Engineer: Which surface of the transcriptional regulator MraZ, from Spirochaetota, does this minibinder cover?

The target sequence is: MINFFGEYRFSIDDKGRTALPASFRDILERENEDSEHWVITKGMEQSILLYPIKIWQQLLEYLSQKLSYKNEVDRTFLRYFIFPAKEVTIDKQGRFIIPKNLIEHGKIAKDVVFLGALNKIEIWSEDYWEGYISNSSDQLSQLISRLDDLNL

The 68-residue starting binder is: SKMREAMIKQLKKRRLGAILYFEWLSDLLQMAKQNGDSDETINDIKSKMRATLQEIKGYNAQIKFLEQ

Co-folded model of the target and the binder:
């Protein structure tokens, strides 16, 4: 079972290159899974999402018969999450390049936070993340509200 | 048995896909509410989330039965 966890901080260089935390690769390697090929795409707000290639493929397989261009929500999912996705490869020094459009989406200047989020990794601007986490009580209230909306 | 293990593995893969979709729909719902999107759009997202959640619950039940 792949479960990413932990919080790690790195810098990006002028080309958008940064290190992938070794702990995340180690989790995949212990499960004899591909730790070199990942998919990066937009997350909500200013987040960036990073998936192991096989987890990404499982999502696509699940969706293959469910989405329709006739449905507005499905078009939004395709246009914002699926279509902008790019495969990235971890180099021999354990680094990869964040595409420029995703750096712009995340408003990343220099420092990034990597968060293990179970089946995926989240990447945030360090400045934005520090402000976001300082409002943790609001985040819990928002989560409770979403559960209430589903009548759970 | 190897057949039972293969069935469990396939169910777990399907469940993972559903969980990832549900997570994205949950984030989309939050953004749609913040942007003041129409009730029709918000209700469509909620409907998809409820259907996906029922699929996840179904997968969980099937896996639990096979693992006992």

Analyst: Two binder helices lie across a mostly helical surface. Its hydrophobic part includes the target's Met44, Leu59, Tyr62, Phe77 and Phe81, with charged residues such as Lys66, Asp74, Lys120 and Arg146 around it. All structures here are computed, and each mutation's effect is judged from the predicted interface rather than measured.

Engineer: What comes of the first step, histidine in place of Arg15 in the binder's first helix?

Analyst: It ranks about the same, so the starting design remains the running best. Arginine only grazes the target's Met1, and histidine makes no lasting contact, which suggests little is at stake here.

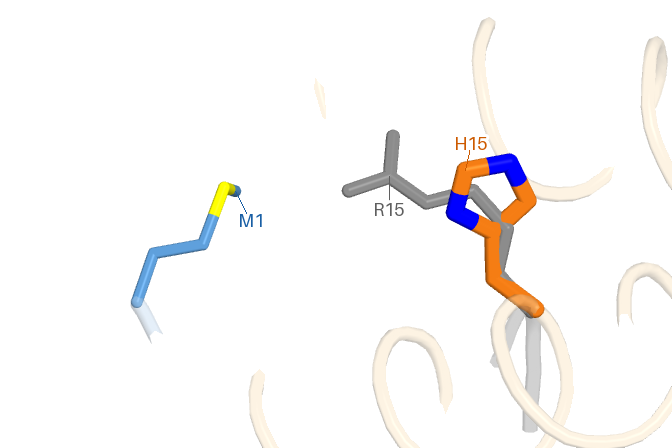
Histidine in place of Arg15 near the target's Met1, with the old side chain gray, the new one orange and target residues blue. Dashes in these pictures mark polar contacts in a single prediction; the discussion ignores those that don't recur across predictions.

Engineer: And methionine in place of Gly17, on the same helix?

Analyst: The ranking hardly moves, and the mutation is left behind. Glycine skims the target's Gln58, Leu59 and Tyr62, while methionine rests against them. There seems to be room here, but filling it brings no evident benefit.

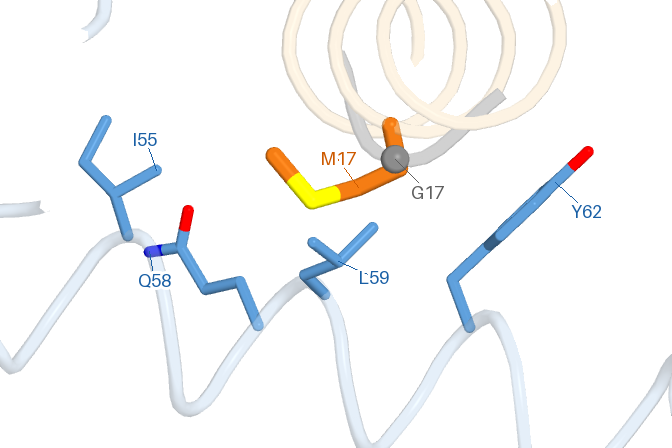
Methionine in place of Gly17, beside the target's Ile55, Gln58, Leu59 and Tyr62.

Engineer: What about asparagine in place of Ile19, aspartate in place of Tyr21 and alanine in place of Glu23?

Analyst: That design ranks far lower and cannot be placed reliably on the target. Of these first-helix residues, Tyr21 originally nestles among the target's Tyr62, Leu63, Leu67 and Phe77, Glu23 forms a salt bridge with its Lys120, and Ile19 brushes its Asn119. Putting a charge into a hydrophobic patch is plausibly costly, though the mutations cannot be judged separately.

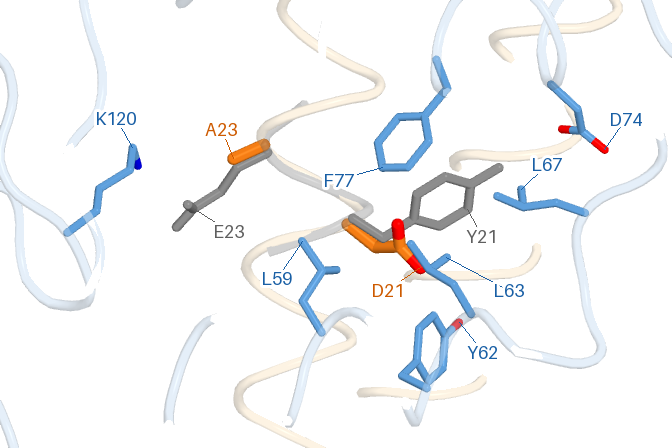
Aspartate in place of Tyr21 and alanine in place of Glu23, overlaid on the earlier pose near the target's Tyr62, Phe77 and Lys120.

Engineer: On the second helix, how does valine in place of Ile45 fare?

Analyst: It ranks level with the running best, which stays. Both branched side chains lean on the target's Val73, so the extra carbon of isoleucine appears dispensable.

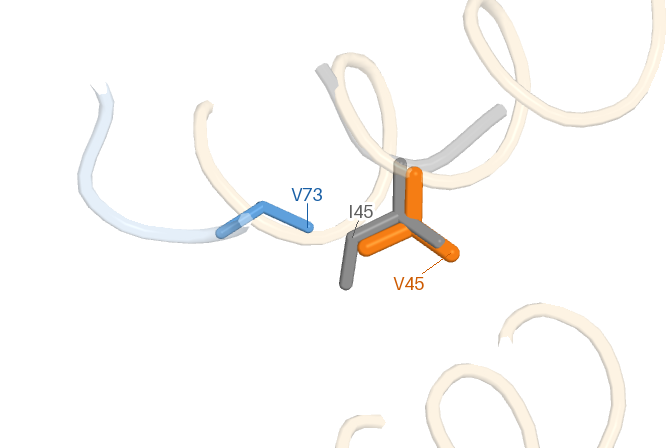
Valine in place of Ile45, beside the target's Val73.

Engineer: The next step combines glycine in place of Leu20, methionine in place of Lys33 and phenylalanine in place of Leu53.

Analyst: This is expected to be a weaker binder. On the first helix, glycine gives up most of leucine's contact with the target's Leu59, and methionine trades a salt bridge to its Asp149 for contact with its Arg146. On the second, phenylalanine meets the target's Leu152 as leucine does. Either loss could matter, as could glycine's tendency to loosen helices.

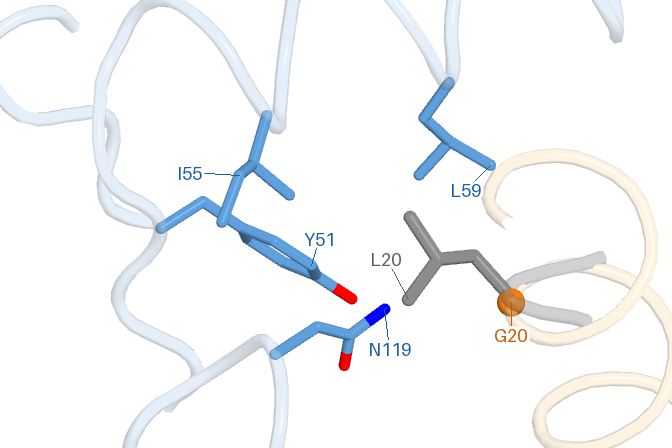
Glycine in place of Leu20, near the target's Tyr51, Ile55, Leu59 and Asn119.

Engineer: What does tyrosine in place of Glu55 do?

Analyst: It ranks far lower, with no dependable binding arrangement. From the second helix, glutamate hydrogen-bonds to the target's Tyr62 and pairs with its Lys66. A bulky, neutral ring may be a poor substitute for an acid there.

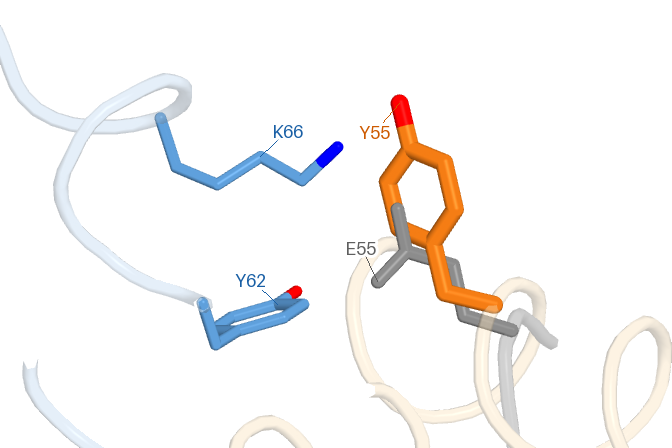
Tyrosine in place of Glu55, with the target's Tyr62 and Lys66.

Engineer: How about aspartate in place of Gly17, histidine in place of Leu29 and tryptophan in place of Asp44?

Analyst: A far weaker binder is predicted, and its position is uncertain. In the running best, Asp44 on the second helix hydrogen-bonds to the target's Asn71 and touches its Val73, while Leu29 has no consistent contact. Losing that bond, or adding a charge near the target's Leu59 at binder position 17, might be responsible.

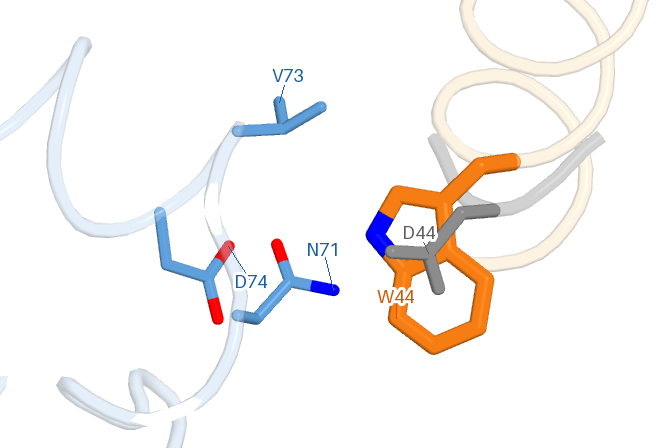
Tryptophan in place of Asp44, near the target's Asn71, Val73 and Asp74.

Engineer: And arginine in place of Lys13, on the first helix?

Analyst: The rank is essentially unchanged, so lysine stays. Arginine keeps the contact with the target's Gln58 and adds a salt bridge to its Glu61. Such pairs often contribute little when water competes for them, which may apply here.

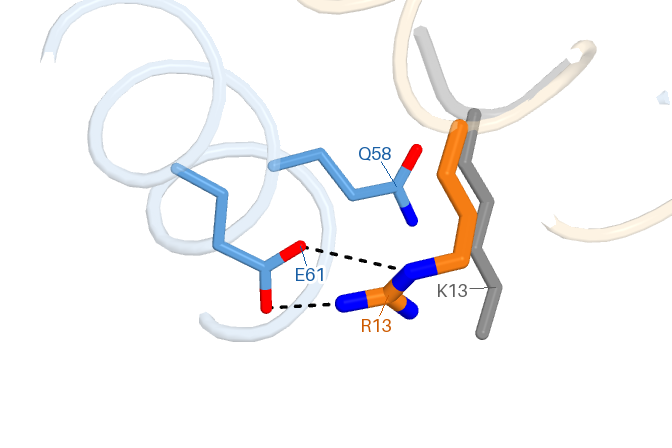
Arginine in place of Lys13, with the target's Gln58 and Glu61.

Engineer: Suppose that helix takes methionine in place of Ala18, glutamine in place of Glu23 and serine in place of Leu29.

Analyst: The combination ranks lower. Methionine still meets the target's Tyr62, the salt bridge from position 23 to the target's Lys120 becomes a hydrogen bond, and position 29 remains out of steady contact. The lost charge and the added bulk at position 18 are both candidate causes.

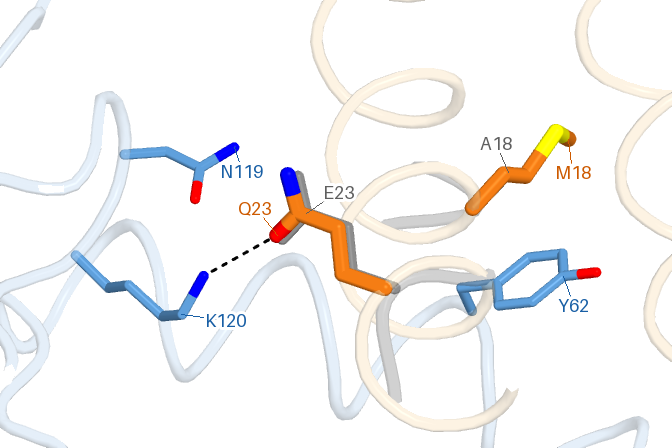
Glutamine in place of Glu23 and methionine in place of Ala18, with the target's Tyr62, Asn119 and Lys120.

Engineer: What happens with phenylalanine in place of Leu25?

Analyst: It is expected to bind more weakly. This first-helix leucine only brushes the target's Val73, whereas phenylalanine presses against its Val73 and Phe77. Meanwhile the binder's Tyr21 loses contact with that Phe77, so the new ring may displace a more useful interaction.

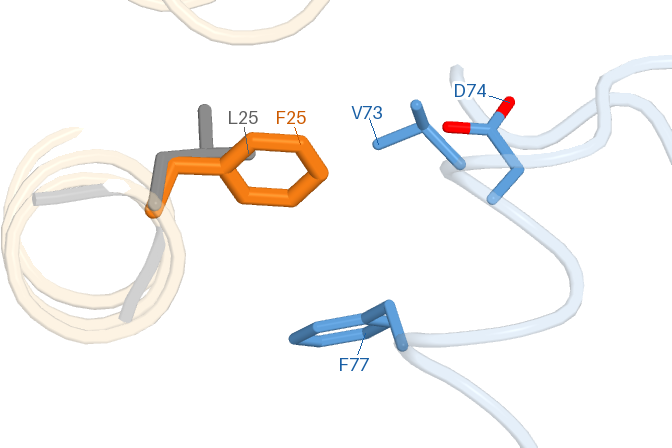
Phenylalanine in place of Leu25, near the target's Val73, Asp74 and Phe77.

Engineer: And alanine in place of Lys48, on the second helix?

Analyst: That ranks lower. Lysine hydrogen-bonds to the target's Asn71, lies along its Val73 and forms a salt bridge with its Asp74, while alanine scarcely reaches Val73. The binder's Asp44 and Ile45 lose their contacts too, suggesting that lysine holds this whole stretch down.

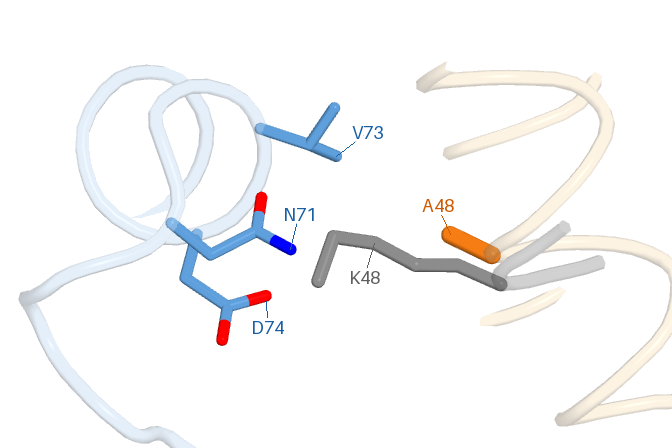
Alanine in place of Lys48, with the target's Asn71, Val73 and Asp74.

Engineer: How does leucine in place of Trp24, on the first helix, compare?

Analyst: It ranks far higher and becomes the running best. Tryptophan contacts the target's Met44, Thr76, Phe77 and Phe81, and leucine keeps only the phenylalanines. However, the binder's Leu28 now reaches the target's Phe77, its Met31 reaches the target's Phe81, and its Glu23 hydrogen-bonds to the target's Asn119. The smaller side chain probably lets its neighbours settle onto the surface.

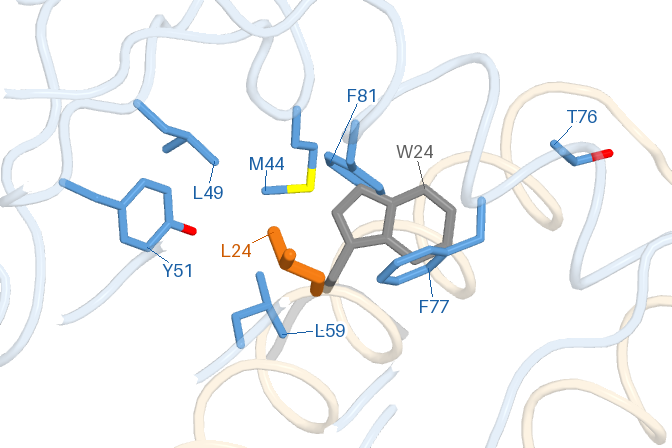
Leucine in place of Trp24, among the target's Met44, Thr76, Phe77 and Phe81.

Engineer: Building on that, what about methionine in place of Gln30?

Analyst: It ranks much the same and is not kept. Both first-helix side chains lie against the target's Met44 and Arg146. Only glutamine hydrogen-bonds to that arginine, so the bond appears to matter little.

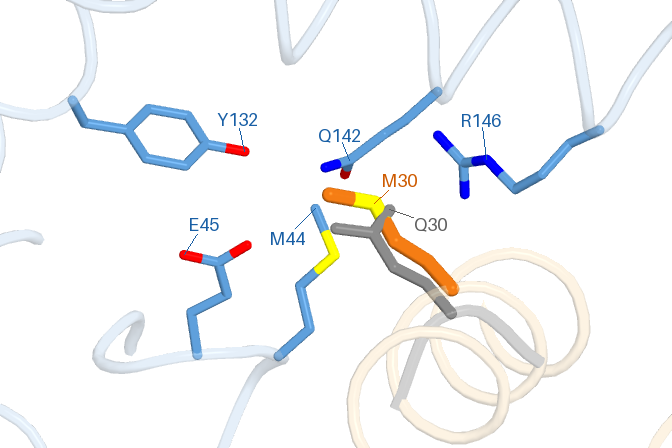
Methionine in place of Gln30, near the target's Met44, Gln142 and Arg146.

Engineer: The next step has glycine in place of Lys13, threonine in place of Leu16 and aspartate in place of Glu55.

Analyst: This is expected to be a stronger binder, and all three carry forward into the running best. Glycine largely lets go of the target's Gln58, which threonine now touches, whereas leucine meets the target's Ile55. Aspartate loses the salt bridge to the target's Lys66, but keeps the hydrogen bond to its Tyr62 and rests against that residue, as the binder's Thr52 now does. A closer fit there could explain the gain, though no mutation is isolated.

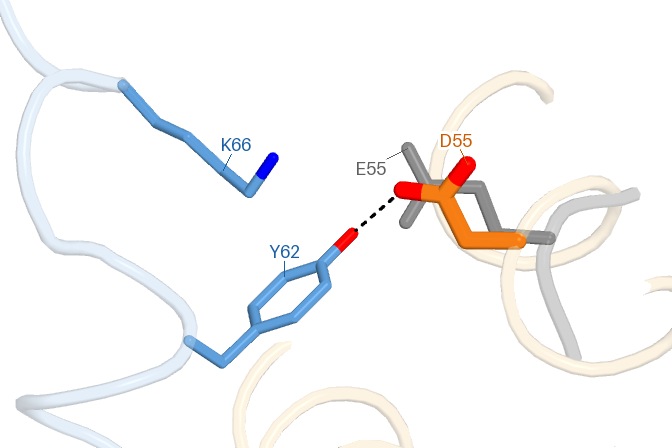
Aspartate in place of Glu55, with the target's Tyr62 and Lys66.

Engineer: What follows from valine in place of Leu24, isoleucine in place of Leu28 and tyrosine in place of Gln30?

Analyst: The design ranks far lower, and no trustworthy placement emerges. Both leucines otherwise sit against the target's Phe77 and Phe81, and Gln30 against its Met44 and Arg146. Valine and isoleucine branch near the backbone and may fit this helix and patch less well, but the tyrosine could also contribute.

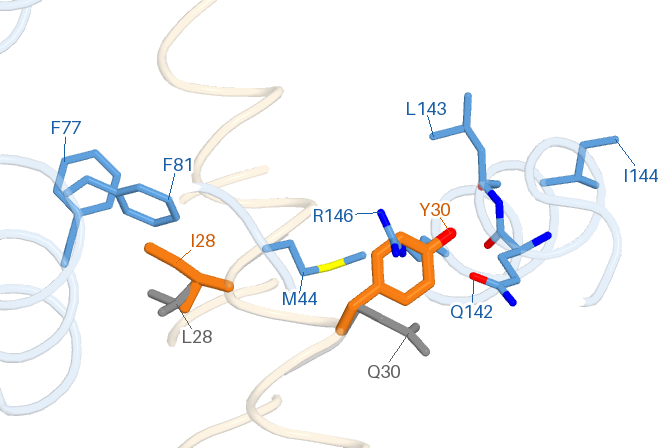
Tyrosine in place of Gln30 and isoleucine in place of Leu28, overlaid on the earlier pose near the target's Met44, Phe77, Phe81 and Arg146.

Engineer: And leucine in place of Ala18, alone?

Analyst: A far weaker binder is expected. Leucine touches the target's Tyr62 as alanine does, but the binder's Thr52 loses that tyrosine, and its Thr16 and Thr41 lose the target's Gln58 and Glu72, respectively. Extra bulk may wedge the surfaces apart, which would also fit the earlier variant with methionine here.

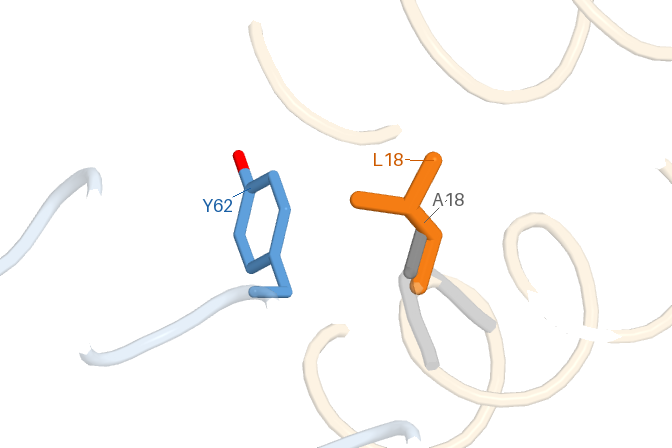
Leucine in place of Ala18, beside the target's Tyr62.

Engineer: What about lysine in place of Ser26, isoleucine in place of Met49 and tyrosine in place of Leu53?

Analyst: They rank about even with the running best, which stands. On the first helix, lysine forfeits serine's hydrogen bond to the target's Arg146. On the second, isoleucine loses the target's Leu150, while tyrosine retains its Leu152. These losses may be minor, or offset by gains such as a salt bridge between the binder's Asp55 and the target's Lys66.

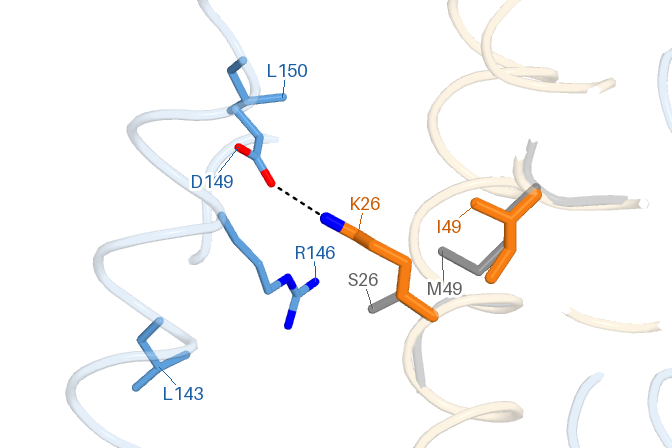
Lysine in place of Ser26 and isoleucine in place of Met49, near the target's Arg146, Asp149 and Leu150.

Engineer: How do alanine in place of Gly17, phenylalanine in place of Tyr21 and glutamate in place of Asp55 fare?

Analyst: Together they rank lower. Alanine meets the target's Tyr62, phenylalanine keeps tyrosine's partners and adds the target's Leu67, and glutamate regains its Lys66 while keeping only the hydrogen bond to its Tyr62. These local changes do not clearly explain the drop, though the binder's Thr16, Glu23 and Thr41 also lose contacts.

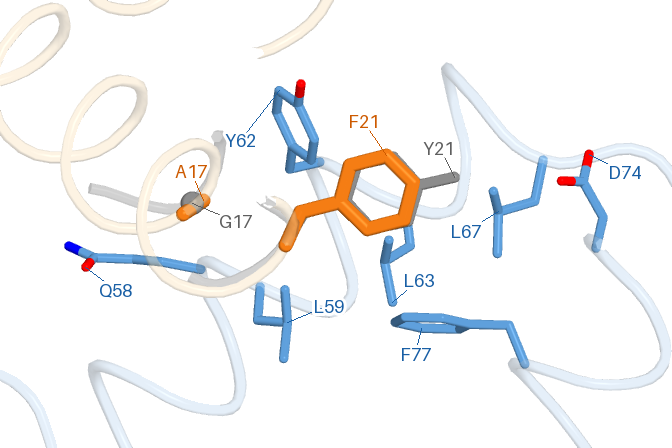
Phenylalanine in place of Tyr21 and alanine in place of Gly17, near the target's Tyr62, Leu63, Leu67 and Phe77.

Engineer: And valine in place of Met31, on the first helix?

Analyst: It is predicted to be a weaker binder. Methionine spans the target's Met44, Tyr80 and Phe81, while valine reaches only Met44, and the binder's Leu28 loses the target's Phe81 as well. Length seems to matter here.

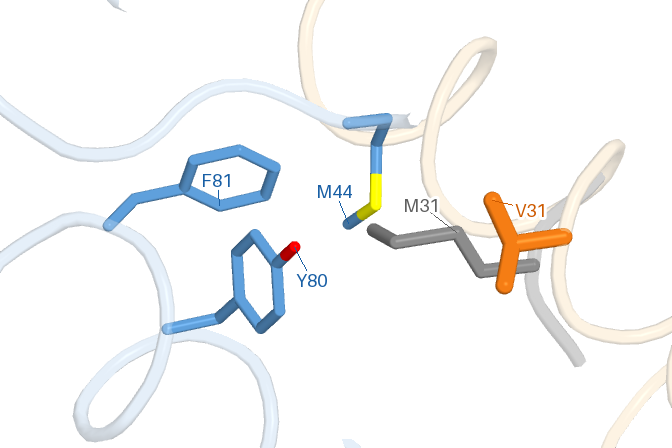
Valine in place of Met31, with the target's Met44, Tyr80 and Phe81.

Engineer: Which design comes out best overall?

Analyst: The one with leucine in place of Trp24, glycine in place of Lys13, threonine in place of Leu16 and aspartate in place of Glu55. It ranks far higher than the start, and its interface is predicted with confidence.

Its sequence is: SKMREAMIKQLKGRRTGAILYFELLSDLLQMAKQNGDSDETINDIKSKMRATLQDIKGYNAQIKFLEQ

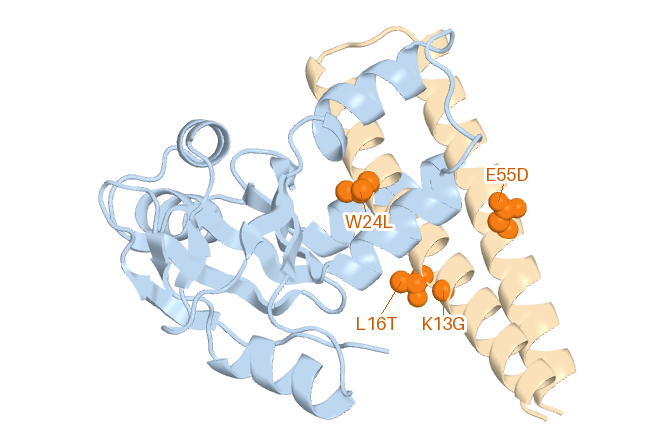
The final complex, with the target pale blue, the binder pale orange and side chains that differ from the start as orange spheres.

Engineer: So what does this target want from a binder?

Analyst: The predictions favor a first helix whose hydrophobic side chains fit without crowding. That means leucines at binder positions 24 and 28 and a long methionine at 31 over the patch around the target's Phe77 and Phe81. It also means a small alanine at 18 facing the target's Tyr62. The binder's Leu20, aromatic Tyr21 and acidic Glu23 look worth keeping, although they change only in combinations.

On the second helix, they favor lysine at 48, facing the target's Asn71 and Asp74, and an acid at 55, facing its Tyr62. They disfavor bulk at binder position 18, tryptophan at 24, phenylalanine at 25, tyrosine at 55, and short side chains at 31 or 48. An added contact is no guarantee of a higher rank, especially when neighbouring residues lose theirs.